# Side-chain substitutions in a minibinder against a Planctomycetia carboxypeptidase regulatory-like domain

A binder at this site has to cover nonpolar side chains and glycine-rich backbone while accommodating the charged groups around them, which are costly to remove from water. The target is a carboxypeptidase regulatory-like domain-containing protein from Planctomycetia, and the binder is a 63-residue miniprotein.

Target sequence: MLKRYYTLALFILVLSILGCTPSDQPQAYPTSGVVLFQGEPMKGGGAISFVPSSSLQGKAAGGEIRKDGTFVMSTYADGDGSIAGKFRVMIVQSVSQEPEMITPDGGGEPIMASGPIETVAKSDRIPFIYADPVKSPITVEITTQGPNDLKIDLKRM

Starting binder sequence: MYYKNSKIMKKLIKKNKKKVKKAKKKLKKEPVKLRFYDKKTNIVYILVFTKSGIYLIPYPKSQ

This is the structural model for those sequences.
């Protein structure tokens, strides 16, 4: 009899803890754009990330940069965008096509994608500083007012 | 989390020690990236080697 009351009280306490930890994820806002280098679409494609100023203060966004320089940001789901705020932008150019590695759940061997190897000419390669999340000079502000349609123009340094 | 010392980043580094060693050696000339795809979760992980450290960029695979 008394043990049942402890079990019910523990269950109520657990529910209170769950209710007191709001799962209030910041809303993602649609965010896309184009990466340019010297005014022309960046060659080779790559990856882009929005780096929050503190890991405690924000959720980063990431995305693929297509070969035409366009990108769509994702935070929680494909194409949902980025949370609002100010971010440093990390841009990593794919200067040579490397095999895609697929790591299956349960620890299977990575699977290598096949295809022609393409290289970006040296004159089309972006400065290394843009790939450094500490030193990149690019910042963006993502607003709740949308649209967040970005034009990120990288310069030869 | 996904920038430095994340649980996933440590796992990827541990499973791919030879590729990571090669990437660190190449870093002197250009940033190096390795792309990993987790089919179960549909998440792409880009492991980026820079002079300031090793970073991870996760995003869902498009389409």
């Amino acid at each position: 009899m008394l043990k049942r009351y402890y079990t019910l009280a523990l269950f109520i306490l657990v529910l209170s803890i769950l209710g007191c930890t709001p799962s209030d994820q910041p809303q993602a806002y649609p965010t896309s754009g184009v990466v340019l280098f010297q005014g022309e679409p960046m060659k080779g494609g790559g990856a882009i990330s929005f780096v929050p100023s503190s890991s405690l203060q924000g959720k980063a966004a990431g995305g693929e940069i297509r070969k035409d320089g366009t990108f769509v940001m994702s935070t929680y789901a494909d194409g949902d965008g980025s949370i609002a705020g100010k971010f440093r932008v990390m841009i990593v150019q794919s200067v040579s096509q490397e095999p895609e590695m697929i790591t299956p759940d349960g620890g299977g061997e990575p699977i290598m994608a096949s295809g022609p190897i393409e290289t970006v000419a040296k004159s089309d390669r972006i400065p290394f500083i843009y790939a450094d999340p500490v030193k990149s000079p690019i910042t963006v502000e993502i607003t709740t007012q949308g649209p967040n349609d970005l034009k990120i123009d990288l310069k030869r340094m | 989390m996904y920038y430095k010392n994340s649980k996933i980043m440590k796992k990827l580094i541990k499973k791919n020690k030879k590729k990571v060693k090669k990437a660190k050696k190449k870093l002197k000339k250009e940033p190096v990236k390795l792309r990993f795809y987790d089919k179960k979760t549909n998440i792409v992980y880009i492991l980026v080697f820079t002079k300031s450290g090793i970073y991870l960029i996760p995003y869902p695979k498009s389409q």

All structures, and all judgments of whether binding rises, falls or holds, are computed rather than measured. Each trial alters the working design, the best binder so far, and is compared with it. Substitutions are always in the binder.

## Trial 1: Glu30→Leu and Tyr59→Arg

The variant with Glu30→Leu and Tyr59→Arg is predicted to be a severely compromised binder. In the working design, loop residue Glu30 forms a salt bridge with target Arg125 and rests on target Phe128. Binder Tyr59, in the third strand, covers target Gly62, Gly63 and Glu64, where exposed backbone plausibly suits a flat ring. The variant cannot be placed reliably, so the cause is unresolved, and it is discarded.

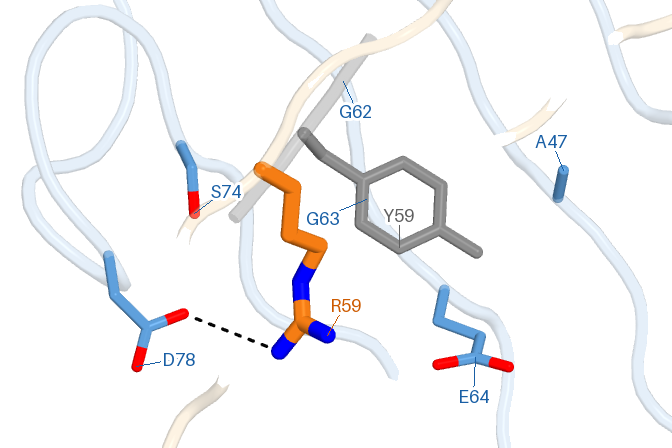
Tyr59→Arg beside target Gly62, Gly63 and Glu64, with the old side chain gray, the new one orange and target residues blue. Dashes in these pictures mark polar contacts in a single prediction; only those that persist from model to model count as bonds in the text.

## Trial 2: Glu30→Tyr, Arg35→Val and Lys40→Arg

Swapped into the working design, Glu30→Tyr, Arg35→Val and Lys40→Arg impair predicted binding. Binder Tyr30 meets target Val95 instead of Arg125 and Phe128, and binder Val35, in the first strand, loses arginine's salt bridge to target Glu100. Binder position 40 has no stable contact either way. The binder shifts and exchanges several other contacts, perhaps because the lost charge pairs help to orient it. The starting design stays.

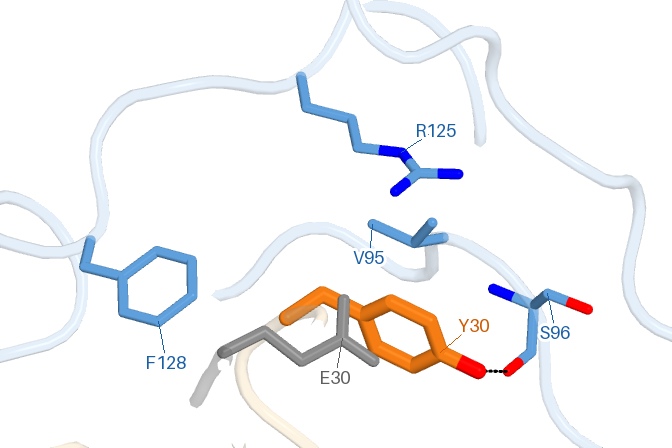
Glu30→Tyr with target Val95, Arg125 and Phe128.

## Trial 3: Tyr37→Met and Tyr59→Trp

The binder receives Tyr37→Met and Tyr59→Trp, and the predicted outcome is a steep decline in binding. Binder Tyr37 hydrogen-bonds to target Met101 and Thr103 through backbone atoms, which methionine also has. Suspicion therefore falls on fitting the larger tryptophan over the target's glycines, but there is no dependable model to confirm this. Neither substitution is kept.

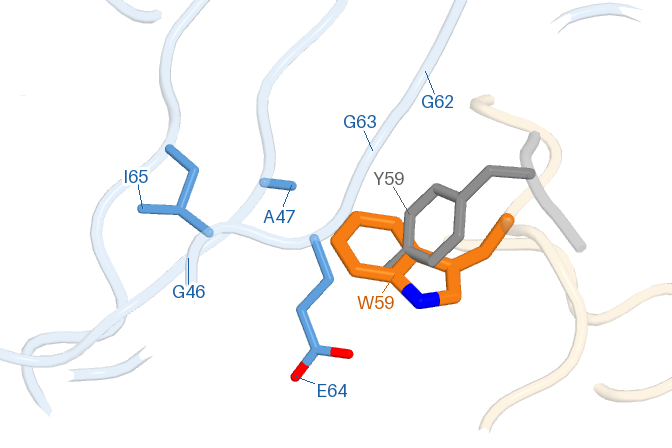
Tyr59→Trp with target Ala47, Gly62, Gly63 and Glu64.

## Trial 4: Lys26→Thr and Ser52→Asp

Lys26→Thr with Ser52→Asp merits attention because it greatly impairs predicted binding. The binder's helical Lys26 has no lasting target contact, whereas its loop residue Ser52 hydrogen-bonds to target Asp132. An aspartate here would bring like charges together. Repulsion is a reasonable inference, although the variant yields no trustworthy complex. The pair is dropped.

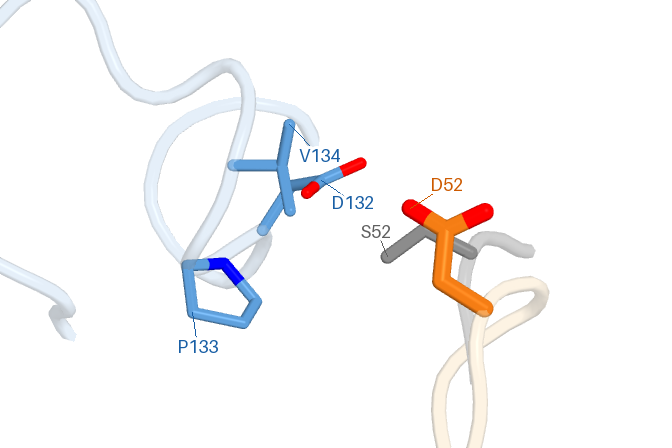
Ser52→Asp with target Asp132, Pro133 and Val134.

## Trial 5: Lys29→Glu and Tyr59→His

The binder with Lys29→Glu and Tyr59→His is predicted to be much weaker than the working design and is set aside. Its placement is uncertain. Binder Lys29, in the second helix, only grazes target Phe128, so the smaller, more polar ring over the target's glycines may be responsible. The charge reversal could also contribute.

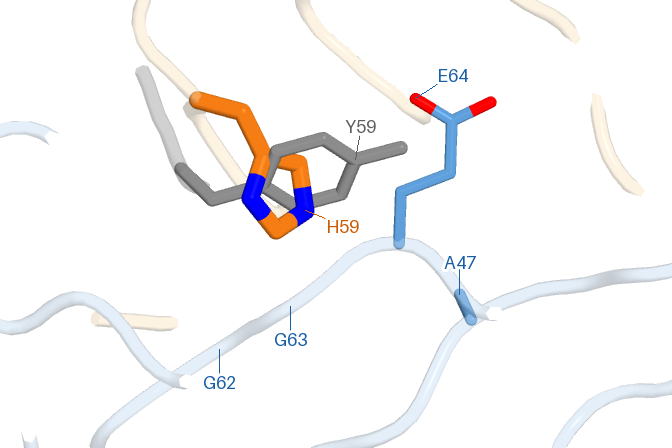
Tyr59→His with target Ala47, Gly62, Gly63 and Glu64.

## Trial 6: Tyr37→Phe and Ser62→Pro

The variant with Tyr37→Phe and Ser62→Pro is predicted to bind about as well as the working design, which stays. Binder Phe37 retains the backbone hydrogen bonds to target Met101 and Thr103, suggesting that the tyrosine hydroxyl is dispensable. Near the binder's C-terminus, Pro62 adds contact with target Glu64 without evident net benefit.

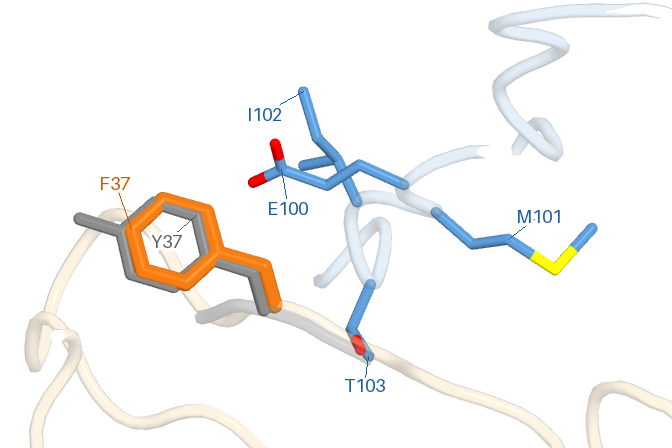
Tyr37→Phe with target Met101, Ile102 and Thr103.

## Trial 7: Met1→Leu, Tyr3→Phe and Pro31→Trp

Introduced together, Met1→Leu, Tyr3→Phe and Pro31→Trp leave predicted binding essentially unaltered. In the binder's loops, Phe3 keeps target Ala60 and adds Val51, while Trp31 keeps target Phe128 and Ala131 and adds Val92. Binder position 1 remains unengaged. Binder Lys33 loses its hydrogen bond to target Ser94, which may offset the extra packing. None is carried forward.

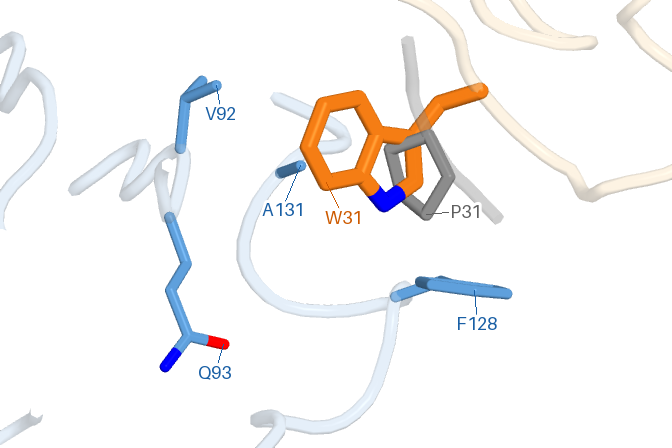
Pro31→Trp with target Val92, Phe128 and Ala131.

## Trial 8: Met1→Gln and Ile57→Lys

The substitutions are Met1→Gln and Ile57→Lys, and the computed result is a large loss of binding. Binder Met1 has no regular partner, but Ile57, in the third strand, sits against target Ser49 and Met90. Lysine would probably bury a charge there without compensation. No reliable complex emerges, and the variant is rejected.

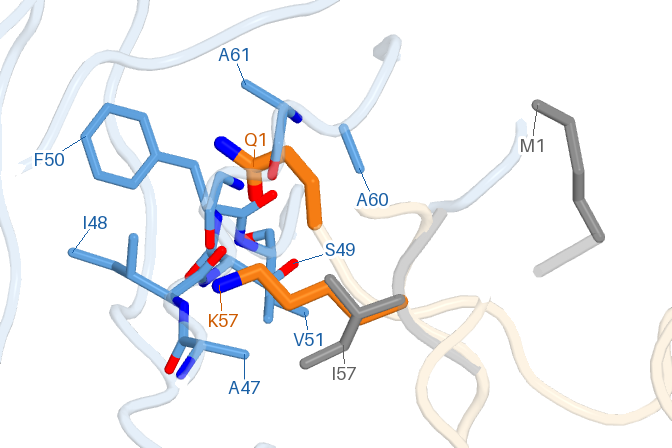
Ile57→Lys and Met1→Gln, overlaid on the working design's pose, with target Ala47, Ser49, Val51 and Ala60.

## Trial 9: Lys33→Glu, Arg35→Ile and Asp38→Arg

The combination of Lys33→Glu, Arg35→Ile and Asp38→Arg is notable for sharply lowering predicted binding. All lie in the binder's first strand, where Lys33 contacts target Val92 and Ser94, Arg35 pairs with target Glu100, and Asp38 skims target Thr103. Removing positive charge and adding an acid near the target's acidic loop may be unfavorable. Without a credible bound structure this remains conjecture, and the set is dropped.

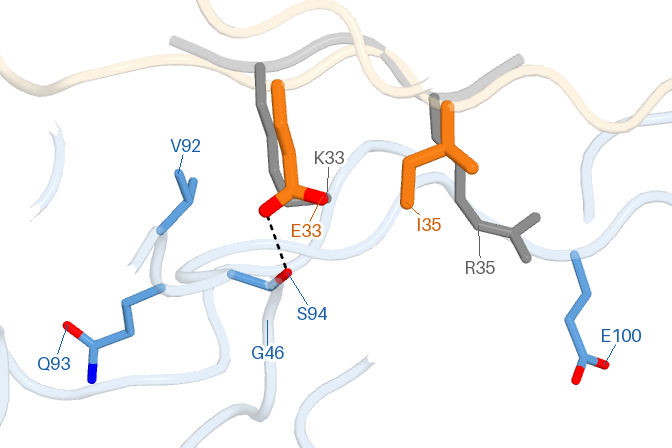
Lys33→Glu and Arg35→Ile with target Val92, Ser94 and Glu100.

## Trial 10: Lys29→Val and Ser62→Lys

With Lys29→Val and Ser62→Lys, the binder is expected to be far weaker than the working design, which is retained. The variant has no well-defined bound position. Binder Lys29 only brushes target Phe128 and binder Ser62 has no consistent partner, so the contacts do not explain the loss.

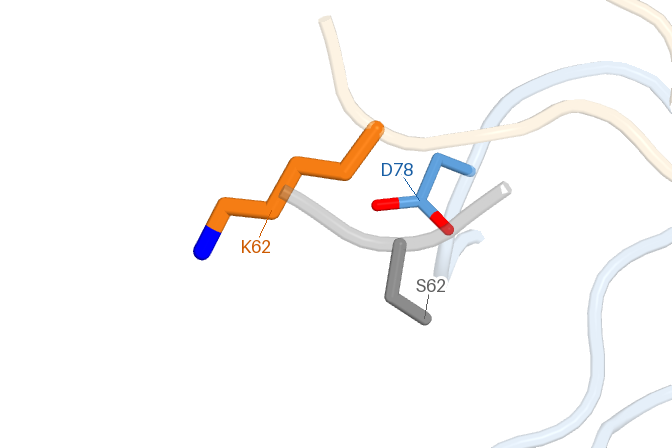
Ser62→Lys with target Asp78.

## Trial 11: Lys15→Met and Tyr55→Val

The variant with Lys15→Met and Tyr55→Val is modelled as roughly equivalent to the working design and is not adopted. Binder position 15, in the first helix, stays unengaged. In the third strand, Val55 meets target Met90 and Pro133 as tyrosine does, suggesting that this nonpolar patch does not require a ring. Binder Thr50 gains contact with target Pro133, while binder Ile46 leaves target Ala47.

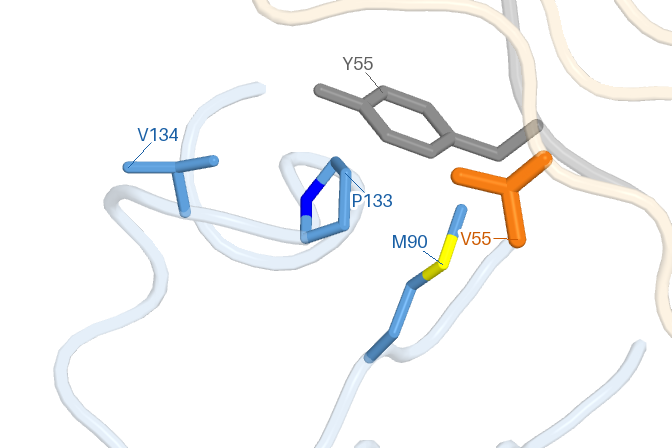
Tyr55→Val with target Met90, Pro133 and Val134.

## Trial 12: Tyr55→Phe and Pro58→Ala

Placed in the working design, Tyr55→Phe and Pro58→Ala greatly boost predicted binding. Binder Phe55 reaches target Val134 as well as Met90 and Pro133, and shedding the hydroxyl plausibly suits this patch. Binder Ala58 only skirts the target's glycines, but replacing proline restores a backbone NH and may regularize the third strand.

Elsewhere, binder Lys33 trades packing against target Ser94 for a salt bridge with Glu98, and binder Leu34 and Phe36 gain target Met101 and Thr103, respectively. Binder Ile46 loses target Ala47. Both substitutions enter the working design, with their separate contributions unknown.

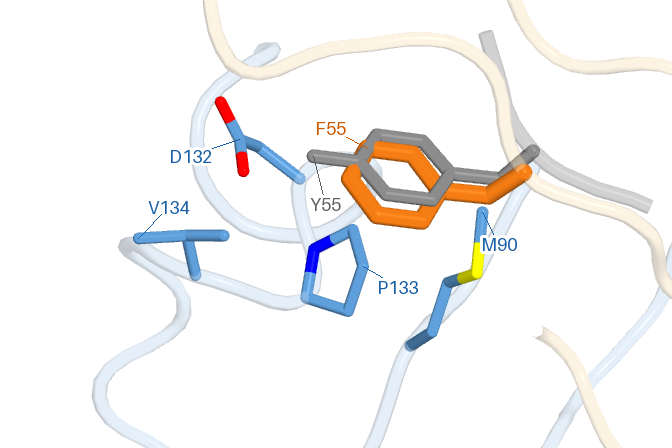
Tyr55→Phe with target Met90, Pro133 and Val134.

## Trial 13: Asp38→Gly, Phe55→Lys and Tyr59→His

The binder receives Asp38→Gly, Phe55→Lys and Tyr59→His, and predicted binding falls steeply. Glycine could loosen the strand where binder Asp38 now pairs with the backbone of target Thr103. Lysine brings charge to the nonpolar patch around target Met90, and histidine offers less cover for target Ala47, Gly63 and Glu64. The complex is too uncertain to distinguish these explanations, and none of the substitutions is kept.

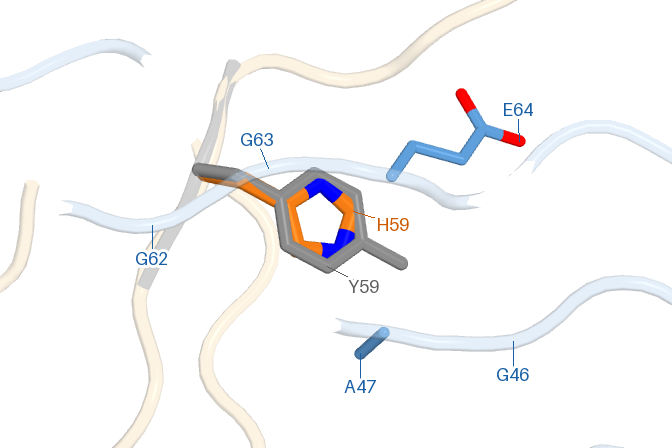
Tyr59→His, overlaid on the working design's pose, with target Ala47, Gly62, Gly63 and Glu64.

## Trial 14: Phe36→Tyr and Phe55→Tyr

Phe36→Tyr with Phe55→Tyr is informative because it impairs predicted binding by adding only hydroxyl groups. Binder Tyr55 loses target Val134. Binder Tyr36 scarcely reaches target Met101, whereas phenylalanine lies against both Met101 and Thr103. Binder Lys19 and Leu34 also leave target Met101, and the salt bridge to target Glu98 disappears. One or both sites appear to prefer a nonpolar ring, and both phenylalanines stay.

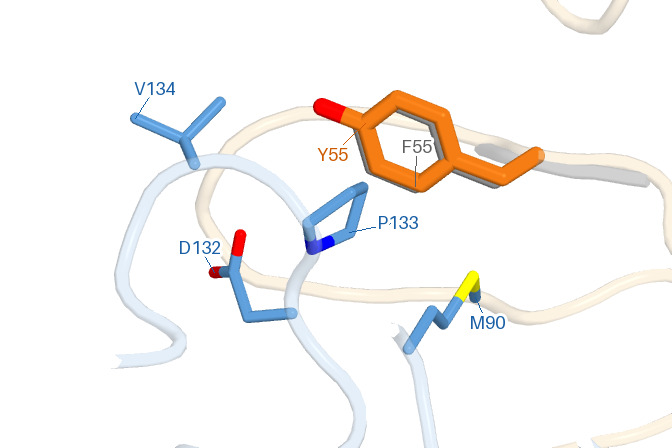
Phe55→Tyr with target Met90, Pro133 and Val134.

## Trial 15: Lys19→Tyr and Phe55→Met

The binder with Lys19→Tyr and Phe55→Met is predicted to be stronger than the working design and replaces it. Tyr19, in the binder's second helix, keeps contact with target Met101, adds Pro110 and hydrogen-bonds to Glu109. Binder Met55 holds target Met90 and Pro133 while exchanging Val134 for Val51. Binder Thr50 gains target Pro133, and binder Ser62 makes a backbone hydrogen bond to target Glu64. Wider coverage of the target loop may explain the gain, but neither substitution is tested alone.

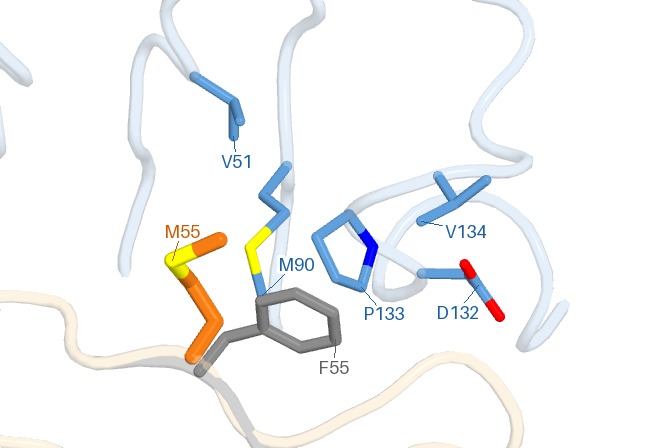
Phe55→Met with target Val51, Met90, Pro133 and Val134.

## Trial 16: Lys33→Phe, Thr50→Ile and Met55→Phe

The variant with Lys33→Phe, Thr50→Ile and Met55→Phe is predicted to be an improved binder and becomes the working design. Binder Phe33 gives up polar bonds to target Gln93 and Glu98 and lies against Val92 and Ala131. Binder Ile50, in the second strand, keeps target Asp132 and exchanges Pro133 for Ala131, while binder Phe55 regains target Val134.

Among other adjustments, binder Arg35 swaps its salt bridge with target Glu100 for a hydrogen bond to Ser94, and binder Ile57 reaches target Val92. A more continuous nonpolar surface seems to outweigh the lost charge pairs, although the credit belongs to the combination.

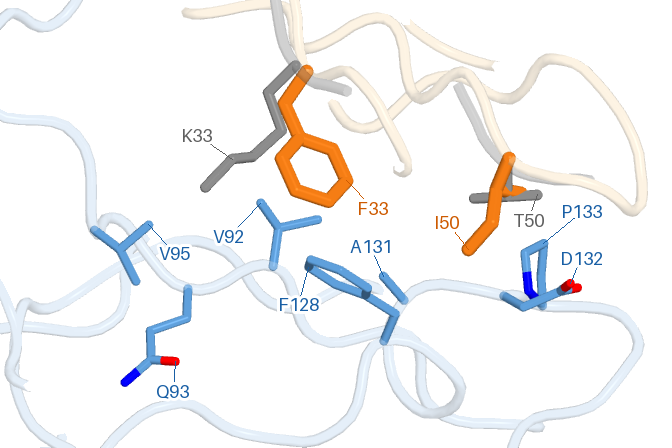
Lys33→Phe and Thr50→Ile with target Val92, Ala131, Asp132 and Pro133.

## Trial 17: Glu30→Met and Ile57→Phe

Swapped into the working design, Glu30→Met and Ile57→Phe severely impair predicted binding and are rejected. Binder Glu30 now rests on target Phe128 without a salt bridge, while binder Ile57 fits among target Ala47, Ser49, Met90 and Val92. Phenylalanine may overfill that space. The variant cannot be positioned with confidence, however, and losing the glutamate could also matter.

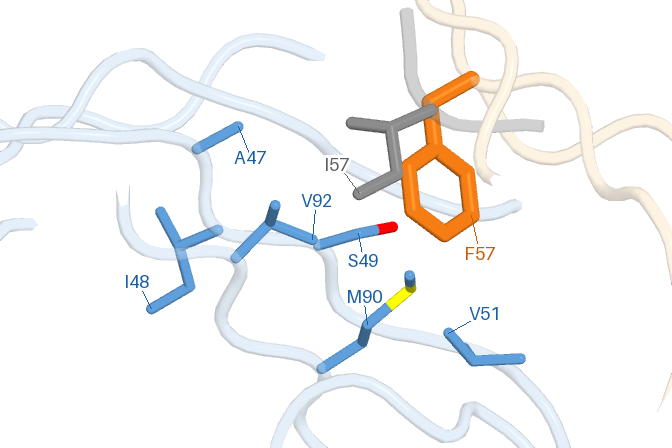
Ile57→Phe with target Ala47, Ser49, Met90 and Val92.

## The resulting design

The best design overall comes from trial 16: MYYKNSKIMKKLIKKNKKYVKKAKKKLKKEPVFLRFYDKKTNIVYILVFIKSGIFLIAYPKSQ

It carries Lys19→Tyr, Lys33→Phe, Thr50→Ile, Tyr55→Phe and Pro58→Ala, and is predicted to bind far better than the starting design. Its interface is modelled with confidence. In this model the binder's first strand pairs with target Ile102, rather than Met101 and Thr103, so the exact alignment of that target loop warrants caution.

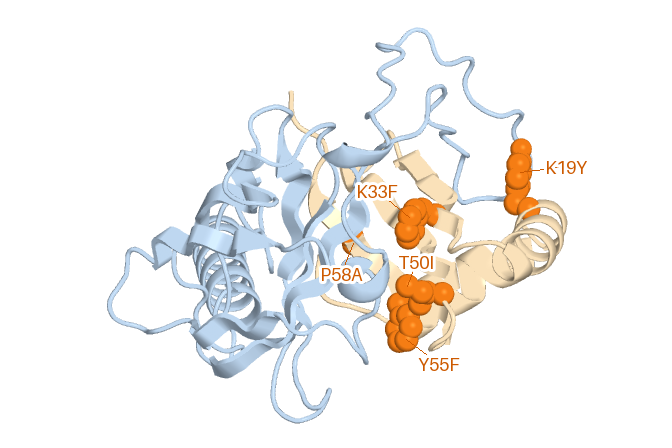
The whole final complex, with the target pale blue, the binder pale orange and side chains that differ from the start as orange spheres.

## What this target wants from a binder

The predictions favor a nonpolar sheet face over target Met90, Val92, Ala131, Pro133 and Val134, supplied by binder Phe33, Val48, Ile50, Phe55 and Ile57. Position 55 accepts several uncharged side chains, with phenylalanine and methionine appearing in improved designs. Alanine at binder position 58 accompanies the largest predicted gain.

Around this core, they favor binder Tyr59 over the target's glycines and a small hydrogen-bonding residue, binder Ser52, beside target Asp132. The target loop around Ile102 is held by the binder's aromatic Tyr19 and Phe36 and by backbone pairing from its Arg35 and Tyr37.

The predictions disfavor lysine at binder position 55 or 57, a bulky ring at 57, an acid at 33 or 52, and replacement of Tyr59 or Arg35. Variants that replace binder Lys29 or Glu30 also fare poorly, for less evident reasons. Each warning rests on combined substitutions, so none is established for a single residue alone.